# Designing a nanobody against a DUF4176 domain-containing protein

Our target was a DUF4176 domain-containing protein from Eubacteriales.

Target sequence: MVKYLPIGTIVLLKNTKKRLMIYGRKETHLESKQVFDYIGCLFPEGYIDDDFVFFFNEDQIGKVTHMGLNDPEDEAFISEYLNTDNAAAFK

Starting nanobody, numbered sequentially along its chain: EVQLVESGGGLVQPGGSLRLSCAASGFTVSLYLVAWFRQAPGKEREGVSGIEPLLEYTYYADSVKGRFTISSDNAKNTVYLQMNSLRPEDTAVYYCARPIPNIFGLLRPENMAYWGKGTLVTVSS

The two are predicted to dock like this:
């Protein structure tokens, strides 16, 4: 299973028909204190406000309709910050 | 203040139909997941169906697929559960609920932030 899709990746979550764009990864949902693999906004609308964003995990993705940019800089970021338990490095 | 008010429960014979309503206030049903749960006597509360119009999301538990239909009327800020081909095992108190906001797809009771008080459905001959 591929871990941490690139920023800008466009997905359909299981049982949905509205596309989301991934704009954050390994994000904490403040109210629940749960860490999620992704946060997405509506595509093509983009970020509107916090009422229109969704936290979800890799296993909830039904289809990837467009893959975002994955270059050496993104691979380094994934390796150093996302594939570790070092959440404090972001705060 | 968020409120959810269920209506439409009652006594119905097996094979019959009922339509439940969940009138919402304090939030817009078109922007949030609204779910139906049910609790039969002596059993735990279980997820039945859910709808999130913003994502065009619908969900049905396997036990109700093909018999129940969830829908929303955004102008009335109301979610409906059309229950067809009812069976005695569908007897339960039915609740509508709204989850902790912005988390996708967690139709478990512990992830619901707001509950209605419930409406009783009895399926009996």
């Amino acid at each position: 299973m591929v871990k941490y899709l690139p920023i800008g990746t466009i997905v359909l979550l299981k049982n949905t028909k509205k596309r989301l764009m991934i704009y954050g990864r390994k994000e904490t949902h403040l109210e629940s204190k749960q860490v999620f693999d992704y946060i997405g906004c509506l595509f093509p609308e983009g970020y509107i406000d916090d009422d229109f964003v969704f936290f979800f995990n890799e296993d909830q993705i039904g289809k990837v309709t467009h893959m975002g940019l994955n270059d050496p800089e993104d691979e380094a970021f994934i390796s150093e910050y996302l594939n570790t338990d070092n959440a404090a490095a972001f705060k | 203040e968020v409120q959810l008010v269920e209506s439409g429960g009652g006594l119905v014979q097996p094979g019959g139909s009922l339509r439940l309503s969940c009138a919402a206030s304090g939030f817009t049903v078109s922007l949030y997941l609204v779910a139906w749960f049910r609790q039969a006597p002596g059993k735990e509360r279980e997820g039945v169906s859910g709808i999130e119009p913003l994502l065009e999301y619908t969900y049905y538990a396997d036990s109700v697929k093909g018999r129940f239909t969830i829908s929303s009327d955004n102008a009335k800020n109301t979610v409906y559960l059309q229950m067809n081909s009812l069976r005695p095992e569908d007897t339960a108190v039915y609740y509508c609920a709204r989850p902790i906001p912005n988390i996708f797809g967690l139709l478990r009771p512990e992830n619901m932030a707001y509950w209605g008080k419930g409406t009783l459905v009895t399926v009996s001959s």

Every structure and binding effect here was predicted by computer, and none was measured in a laboratory.

## CDR2 and CDR3 at the target's loops and strands

We began with L55->F in CDR2. This leucine lay against the target's T16, L20 and F54, and made backbone hydrogen bonds with its K17 and K18. Assuming the binder acquired this replacement, the complex was predicted to be far less stable. No reliable pose emerged. Phenylalanine is also hydrophobic, so the likely problem was shape: a rigid ring may not fit where the backbones come so close.

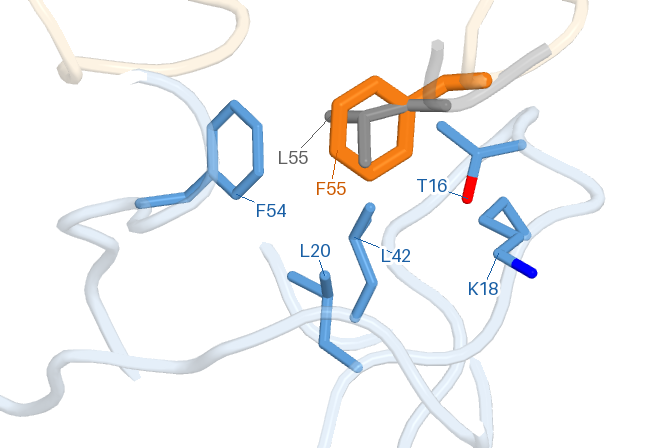
Binder replacement L55->F near target T16, K18, L20 and F54, with the old side chain gray, the new one orange and target residues blue. These views use one predicted model apiece and draw its polar contacts as dashes; the text follows the consensus of the predictions, so the two can differ.

Next came E56->Q and P101->L. The glutamate rested on the target's K17, and the proline's backbone hydrogen-bonded to the target's H29. With these replacements, the modelled binder held the target less firmly. Both contacts survived, and L101 reached the target's F55, but binder L55 and N102 each lost a hydrogen bond to the target's backbone. Removing a negative charge beside a lysine, or loosening a loop that proline had stiffened, could have been responsible.

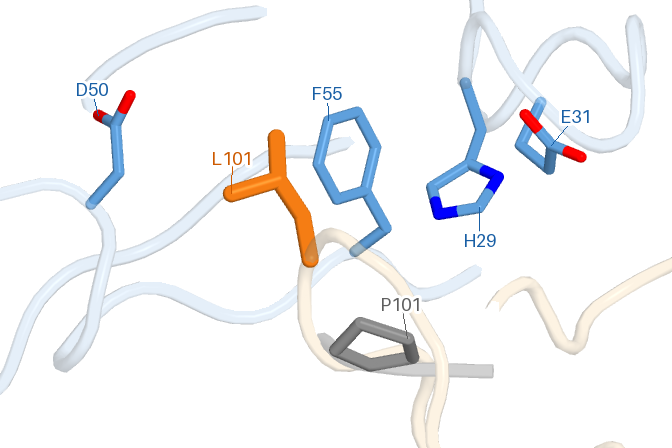
Binder replacement P101->L near target H29, E31, D50 and F55.

We then tried I100->D and L106->D in CDR3. I100 touched the target's E31, while L106 had no lasting contact. Predicted binding by this variant surpassed that of the parent sequence, our best design so far, and it became the new parent. D106 just grazed the target's Q60, and binder Y32 and P101 gained packing on the target's D51 and H29. Yet D100 sat near the like charge of the target's E31, so the contacts did not readily explain the gain.

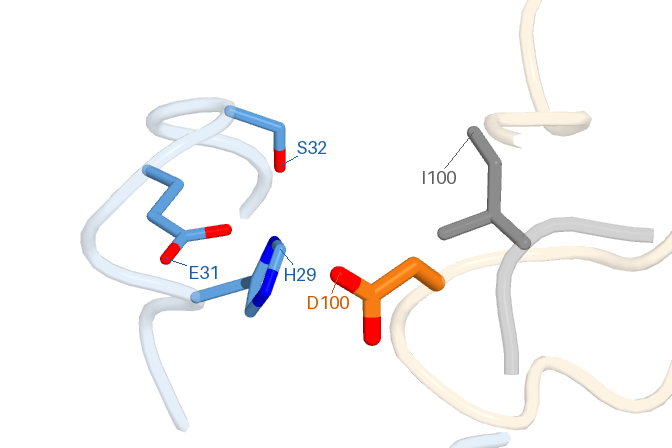
Binder replacement I100->D near target H29, E31 and S32.

The following step combined Y32->S, L55->D and E56->S. Y32, in CDR1, packed and hydrogen-bonded with the target's D51; L55 lay on the target's T16, K18 and F54; and E56 touched its K17. With all of these acquired, the complex was expected to be far less stable. The variant had no dependable pose. Putting a charge against the target's F54 was a plausible cause, although the serines also stripped away contact surface.

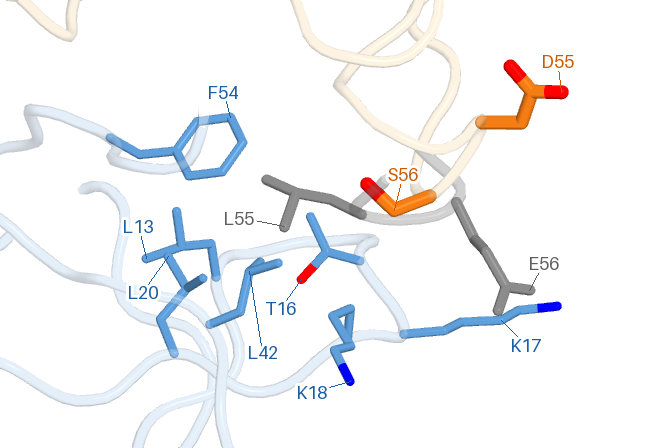
Binder replacements L55->D and E56->S, laid onto the parent's pose, near target T16, K17, K18 and F54.

Now consider Y57->E with F104->Q. The tyrosine covered the target's N15 and T16. The phenylalanine nestled against the target's L13, T16 and Q60, with a backbone hydrogen bond to its F55. With this pair, the binder was predicted to hold the target much less firmly. Its position on the target became uncertain. Flexible polar side chains probably could not replace the broad packing faces of the rings, though we could not apportion the loss.

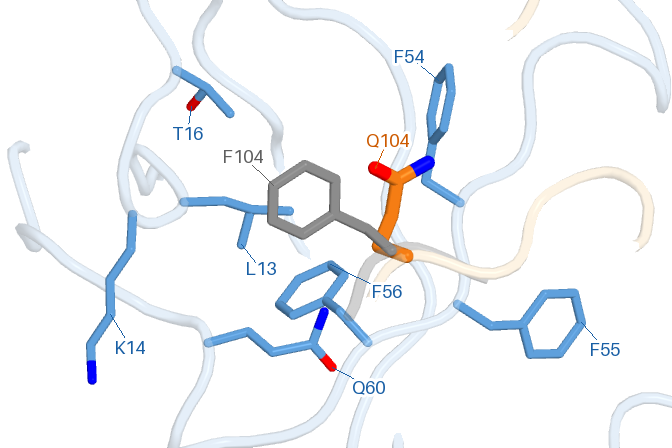
Binder replacement F104->Q near target L13, T16, F55 and Q60.

## CDR3 around the target's H29, E31 and F55

Here the replacements were D100->S, P101->Y and D106->N. D100 was close to the target's E31, P101 packed against its H29, F36 and F55, and D106 brushed its Q60. Computed binding by the variant trailed that of the parent sequence. S100 hydrogen-bonded to the target's E31, which looked attractive, but Y101 lay on the target's D50 and F55, away from H29 and F36, and N106 made no steady contact. Losing the proline's compact fit may have outweighed the relief of charge repulsion.

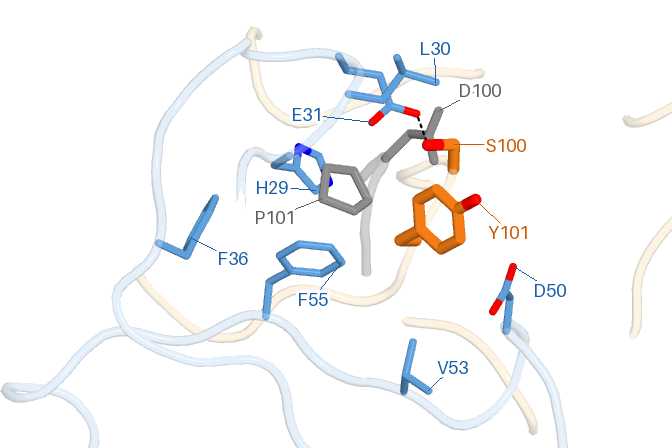
Binder replacements P101->Y and D100->S near target H29, E31, F36, D50 and F55.

Then came A113->D, at a CDR3 position with no persistent target contact. Assuming this replacement, the complex was predicted to be more stable, and we carried it forward. The aspartate made no steady contact either. Elsewhere, binder L54 regained the target's F52, and binder L55 and T58 formed backbone hydrogen bonds with the target's K18 and N15, while binder Y32 let go of the target's D51. Any benefit was presumably indirect, through loop shape or overall charge.

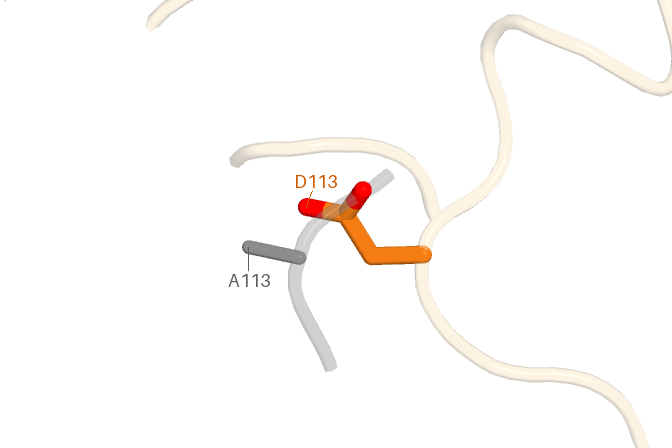
Binder replacement A113->D, with no target residue close enough to be drawn.

The next replacement, I103->V, removed a single carbon from a side chain resting on the target's H29 and F36. With valine there, the modelled binder held the target much less firmly. V103 still touched the same residues, and binder D100 gained packing on the target's H29. The contacts did not account for so large a drop, though the fit may have loosened in this particular sequence.

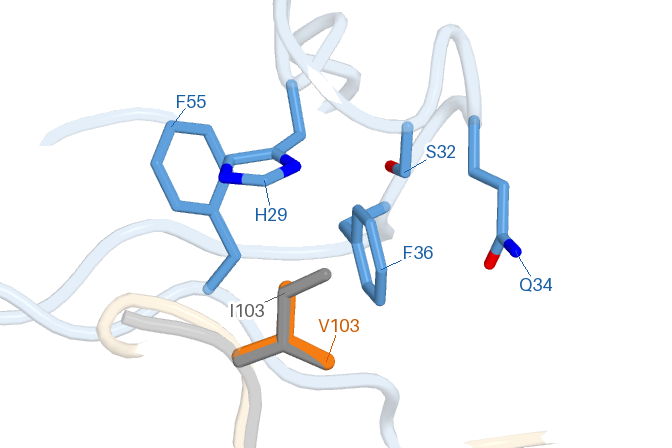
Binder replacement I103->V near target H29, F36 and F55.

We moved to T58->E and N102->R. T58 made a backbone hydrogen bond with the target's N15. N102 made one with the target's F55, and its side chain bonded to the backbone of the target's D50 and V53. Predicted binding by this variant fell far behind that of the parent sequence. The backbone-to-backbone bonds remained, but R102 merely lay against the target's D50 and F55, and binder D106 lost a hydrogen bond to the target's Q60. Asparagine's short amide probably reached backbone groups that the long arginine could not, although E58 may also have contributed.

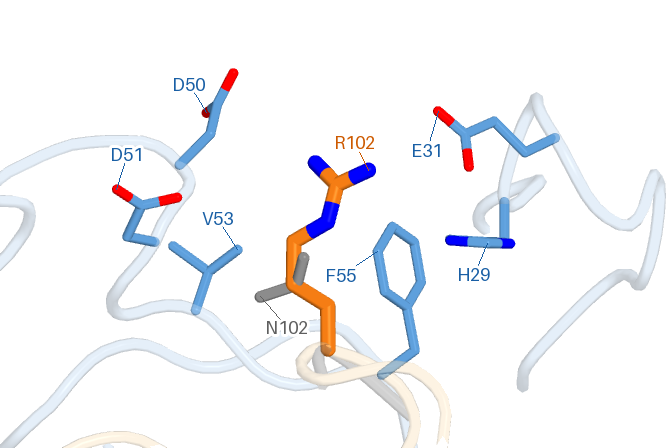
Binder replacement N102->R near target D50, D51, V53 and F55.

## The target's L13, F52 and F54 and their surroundings

Next we took F104->S by itself, replacing the ring that sat against the target's L13, T16 and Q60. Once the binder acquired it, the complex was expected to be far less stable. No convincing pose was found. Serine can offer the same backbone hydrogen bond, so the loss pointed to the side chain, whose hydrophobic bulk probably anchored CDR3.

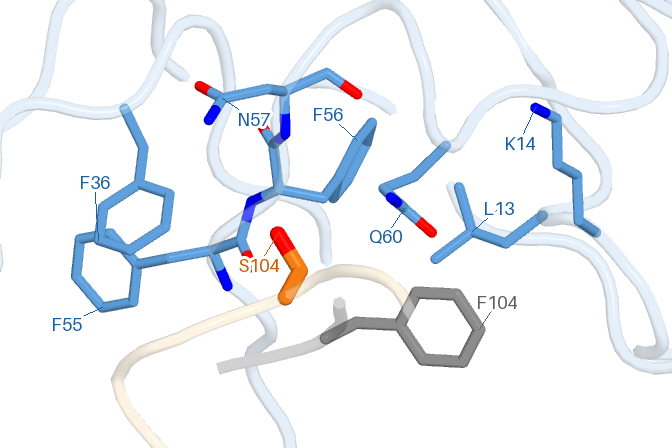
Binder replacement F104->S, laid onto the parent's pose, near target L13, F55, F56 and Q60.

Back in CDR2, we paired L54->A with Y57->K. L54 touched the target's hydrophobic L42, F52 and F54, and Y57 covered its N15 and T16. With these replacements, the binder was computed to hold the target much less firmly. It found no well-defined placement. Alanine likely left a gap, while lysine removed a ring and brought positive charge toward the target's lysine-rich loop. Either could have mattered.

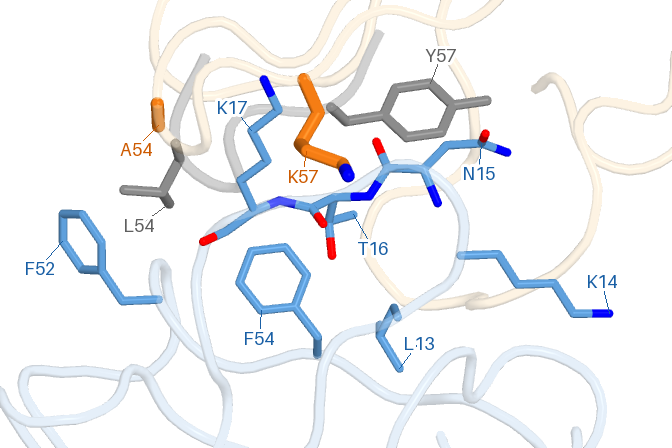
Binder replacements L54->A and Y57->K, laid onto the parent's pose, near target N15, T16, K17, F52 and F54.

Another step joined E52->L, L54->Q and L107->V. Of the old residues, only L54 had steady contacts, with the target's L42, F52 and F54. Predicted binding by the variant resembled that of the parent sequence, which we kept. L52 now packed on the target's F54. Q54 also touched that ring and hydrogen-bonded to the backbone of the target's D51, while V107 stayed clear. The new contacts may have offset the leucine's lost packing, so position 54 could accept a polar residue, at least in this company.

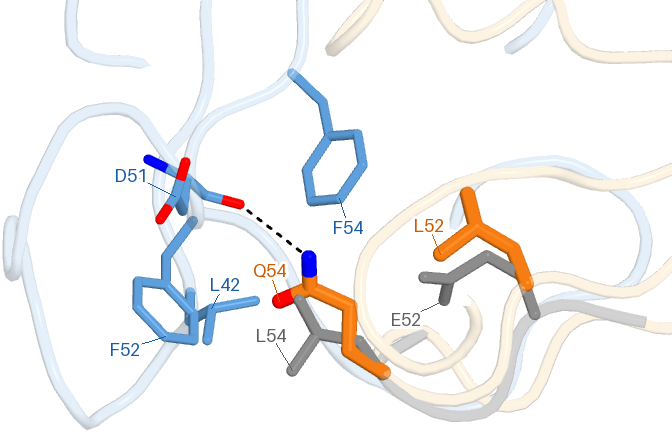
Binder replacements L54->Q and E52->L near target L42, D51, F52 and F54.

We then tested L54->I, Y59->T and F104->K. L54 had those same hydrophobic partners, Y59 skimmed the target's N15, and F104 lay on its L13, T16 and Q60. Assuming these replacements, the modelled complex was far less stable. I54 retained only the target's L42, and T59 still skimmed its N15. K104 kept its backbone bond and touched the target's L13 and F54, but no longer T16 or Q60. A charge beside hydrophobic residues and isoleucine's different branching were both plausible costs.

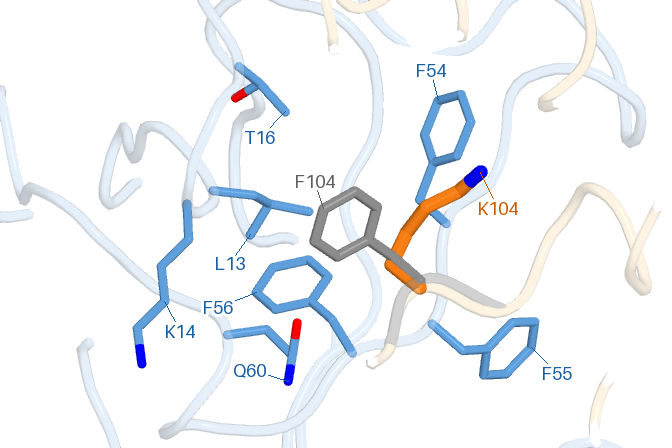
Binder replacement F104->K near target L13, T16, F54 and Q60.

## Across the CDR loops

Now take E52->L, D100->I and I103->V together. E52 had no steady partner, D100 hydrogen-bonded to the target's H29 but sat near its E31, and I103 rested on its H29 and F36. With this combination, the binder was predicted to hold the target more firmly, and it became the parent sequence. L52 packed on the target's F54, I100 packed on its S32, and V103 kept the isoleucine's partners. Binder P101 and N102 gained hydrogen bonds to the target's H29 and D51, although binder D113 now approached the target's E31.

Added hydrophobic contact and removal of the charge at position 100 may have helped, but neither was tested alone. Notice that I103->V by itself had been strongly unfavorable. Its effect either depended on the other replacements or was outweighed by them.

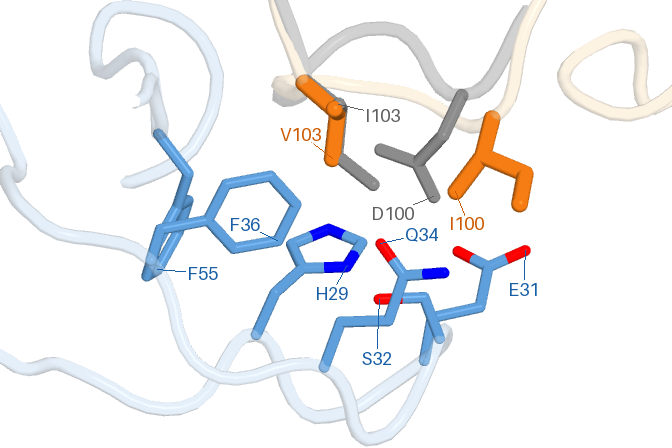
Binder replacements I103->V and D100->I near target H29, E31, S32 and F36.

On that background we tried L55->Y, V103->L and F104->Y. L55 touched the target's T16, K18 and F54; V103 its H29 and F36; and F104 its L13, T16 and Q60. Computed binding by the variant trailed far behind that of the parent sequence. No trustworthy pose remained. Every side chain had grown, so crowding was a reasonable guess, and the ring at position 55 echoed the earlier result with phenylalanine.

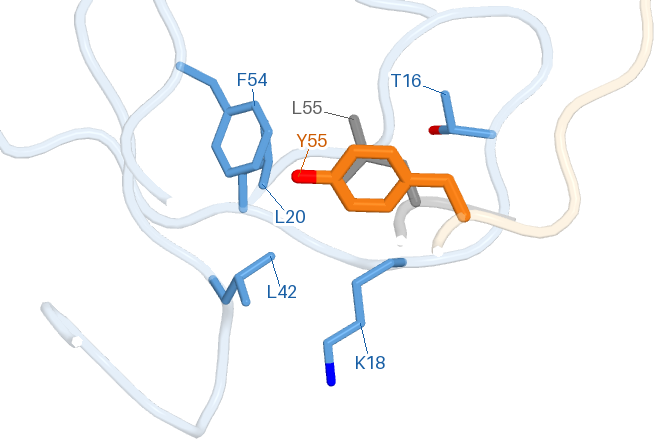
Binder replacement L55->Y near target T16, K18, L20 and F54.

We also combined L31->F, L55->W and D106->G. L31 lay on the target's F52, L55 on its T16, K18 and F54, and D106 hydrogen-bonded to its Q60. With these acquired, the complex was predicted to be far less stable. The model could not settle on a pose. Tryptophan was probably too bulky for position 55, though the other replacements could have added to the loss.

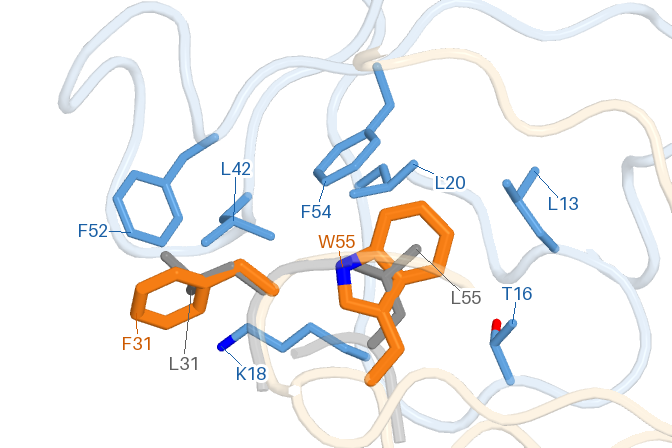
Binder replacements L55->W and L31->F near target T16, K18, F52 and F54.

## What this target wants from a binder

The best design came from the step combining E52->L, D100->I and I103->V. It differed from the start by E52->L, I103->V, L106->D and A113->D, with position 100 back at isoleucine. Its modelled interface was confident, and its predicted binding was far better than at the start.

Final sequence: EVQLVESGGGLVQPGGSLRLSCAASGFTVSLYLVAWFRQAPGKEREGVSGILPLLEYTYYADSVKGRFTISSDNAKNTVYLQMNSLRPEDTAVYYCARPIPNVFGDLRPENMDYWGKGTLVTVSS

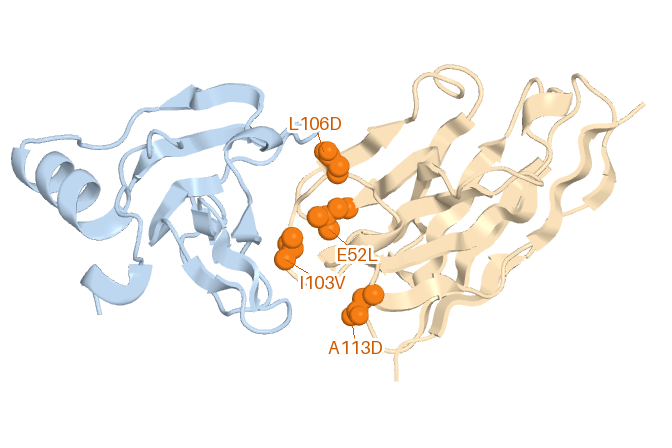
The whole final complex, with the target pale blue, the binder pale orange and side chains that differ from the start as orange spheres.

In CDR2, the predictions favored leucine at binder position 55, where every variant with a ring or an aspartate lost its pose. They favored hydrophobic packing around the target's F52 and F54, supplied by binder L52 and L54 along with L31 from CDR1, although glutamine at 54 was tolerated alongside L52. Binder E56, Y57 and T58 lined the target's N15 to K17 loop through packing and backbone hydrogen bonds.

In CDR3, the predictions favored phenylalanine at 104 against the target's L13, asparagine at 102 for bonding to the target's backbone, and proline at 101 beside the target's H29. The evidence for 101 and 102 came only from combined replacements. Position 103 suited a branched hydrophobic residue against the target's H29 and F36, with valine succeeding only alongside L52 and I100. Aspartates at 106 and 113 accompanied gains, the former eventually bonding to the target's Q60 and the latter for unclear reasons.

Above all, the predictions argued against enlarging binder L55, against making binder F104 small or polar, and against assuming that a replacement would give the same result in every combination.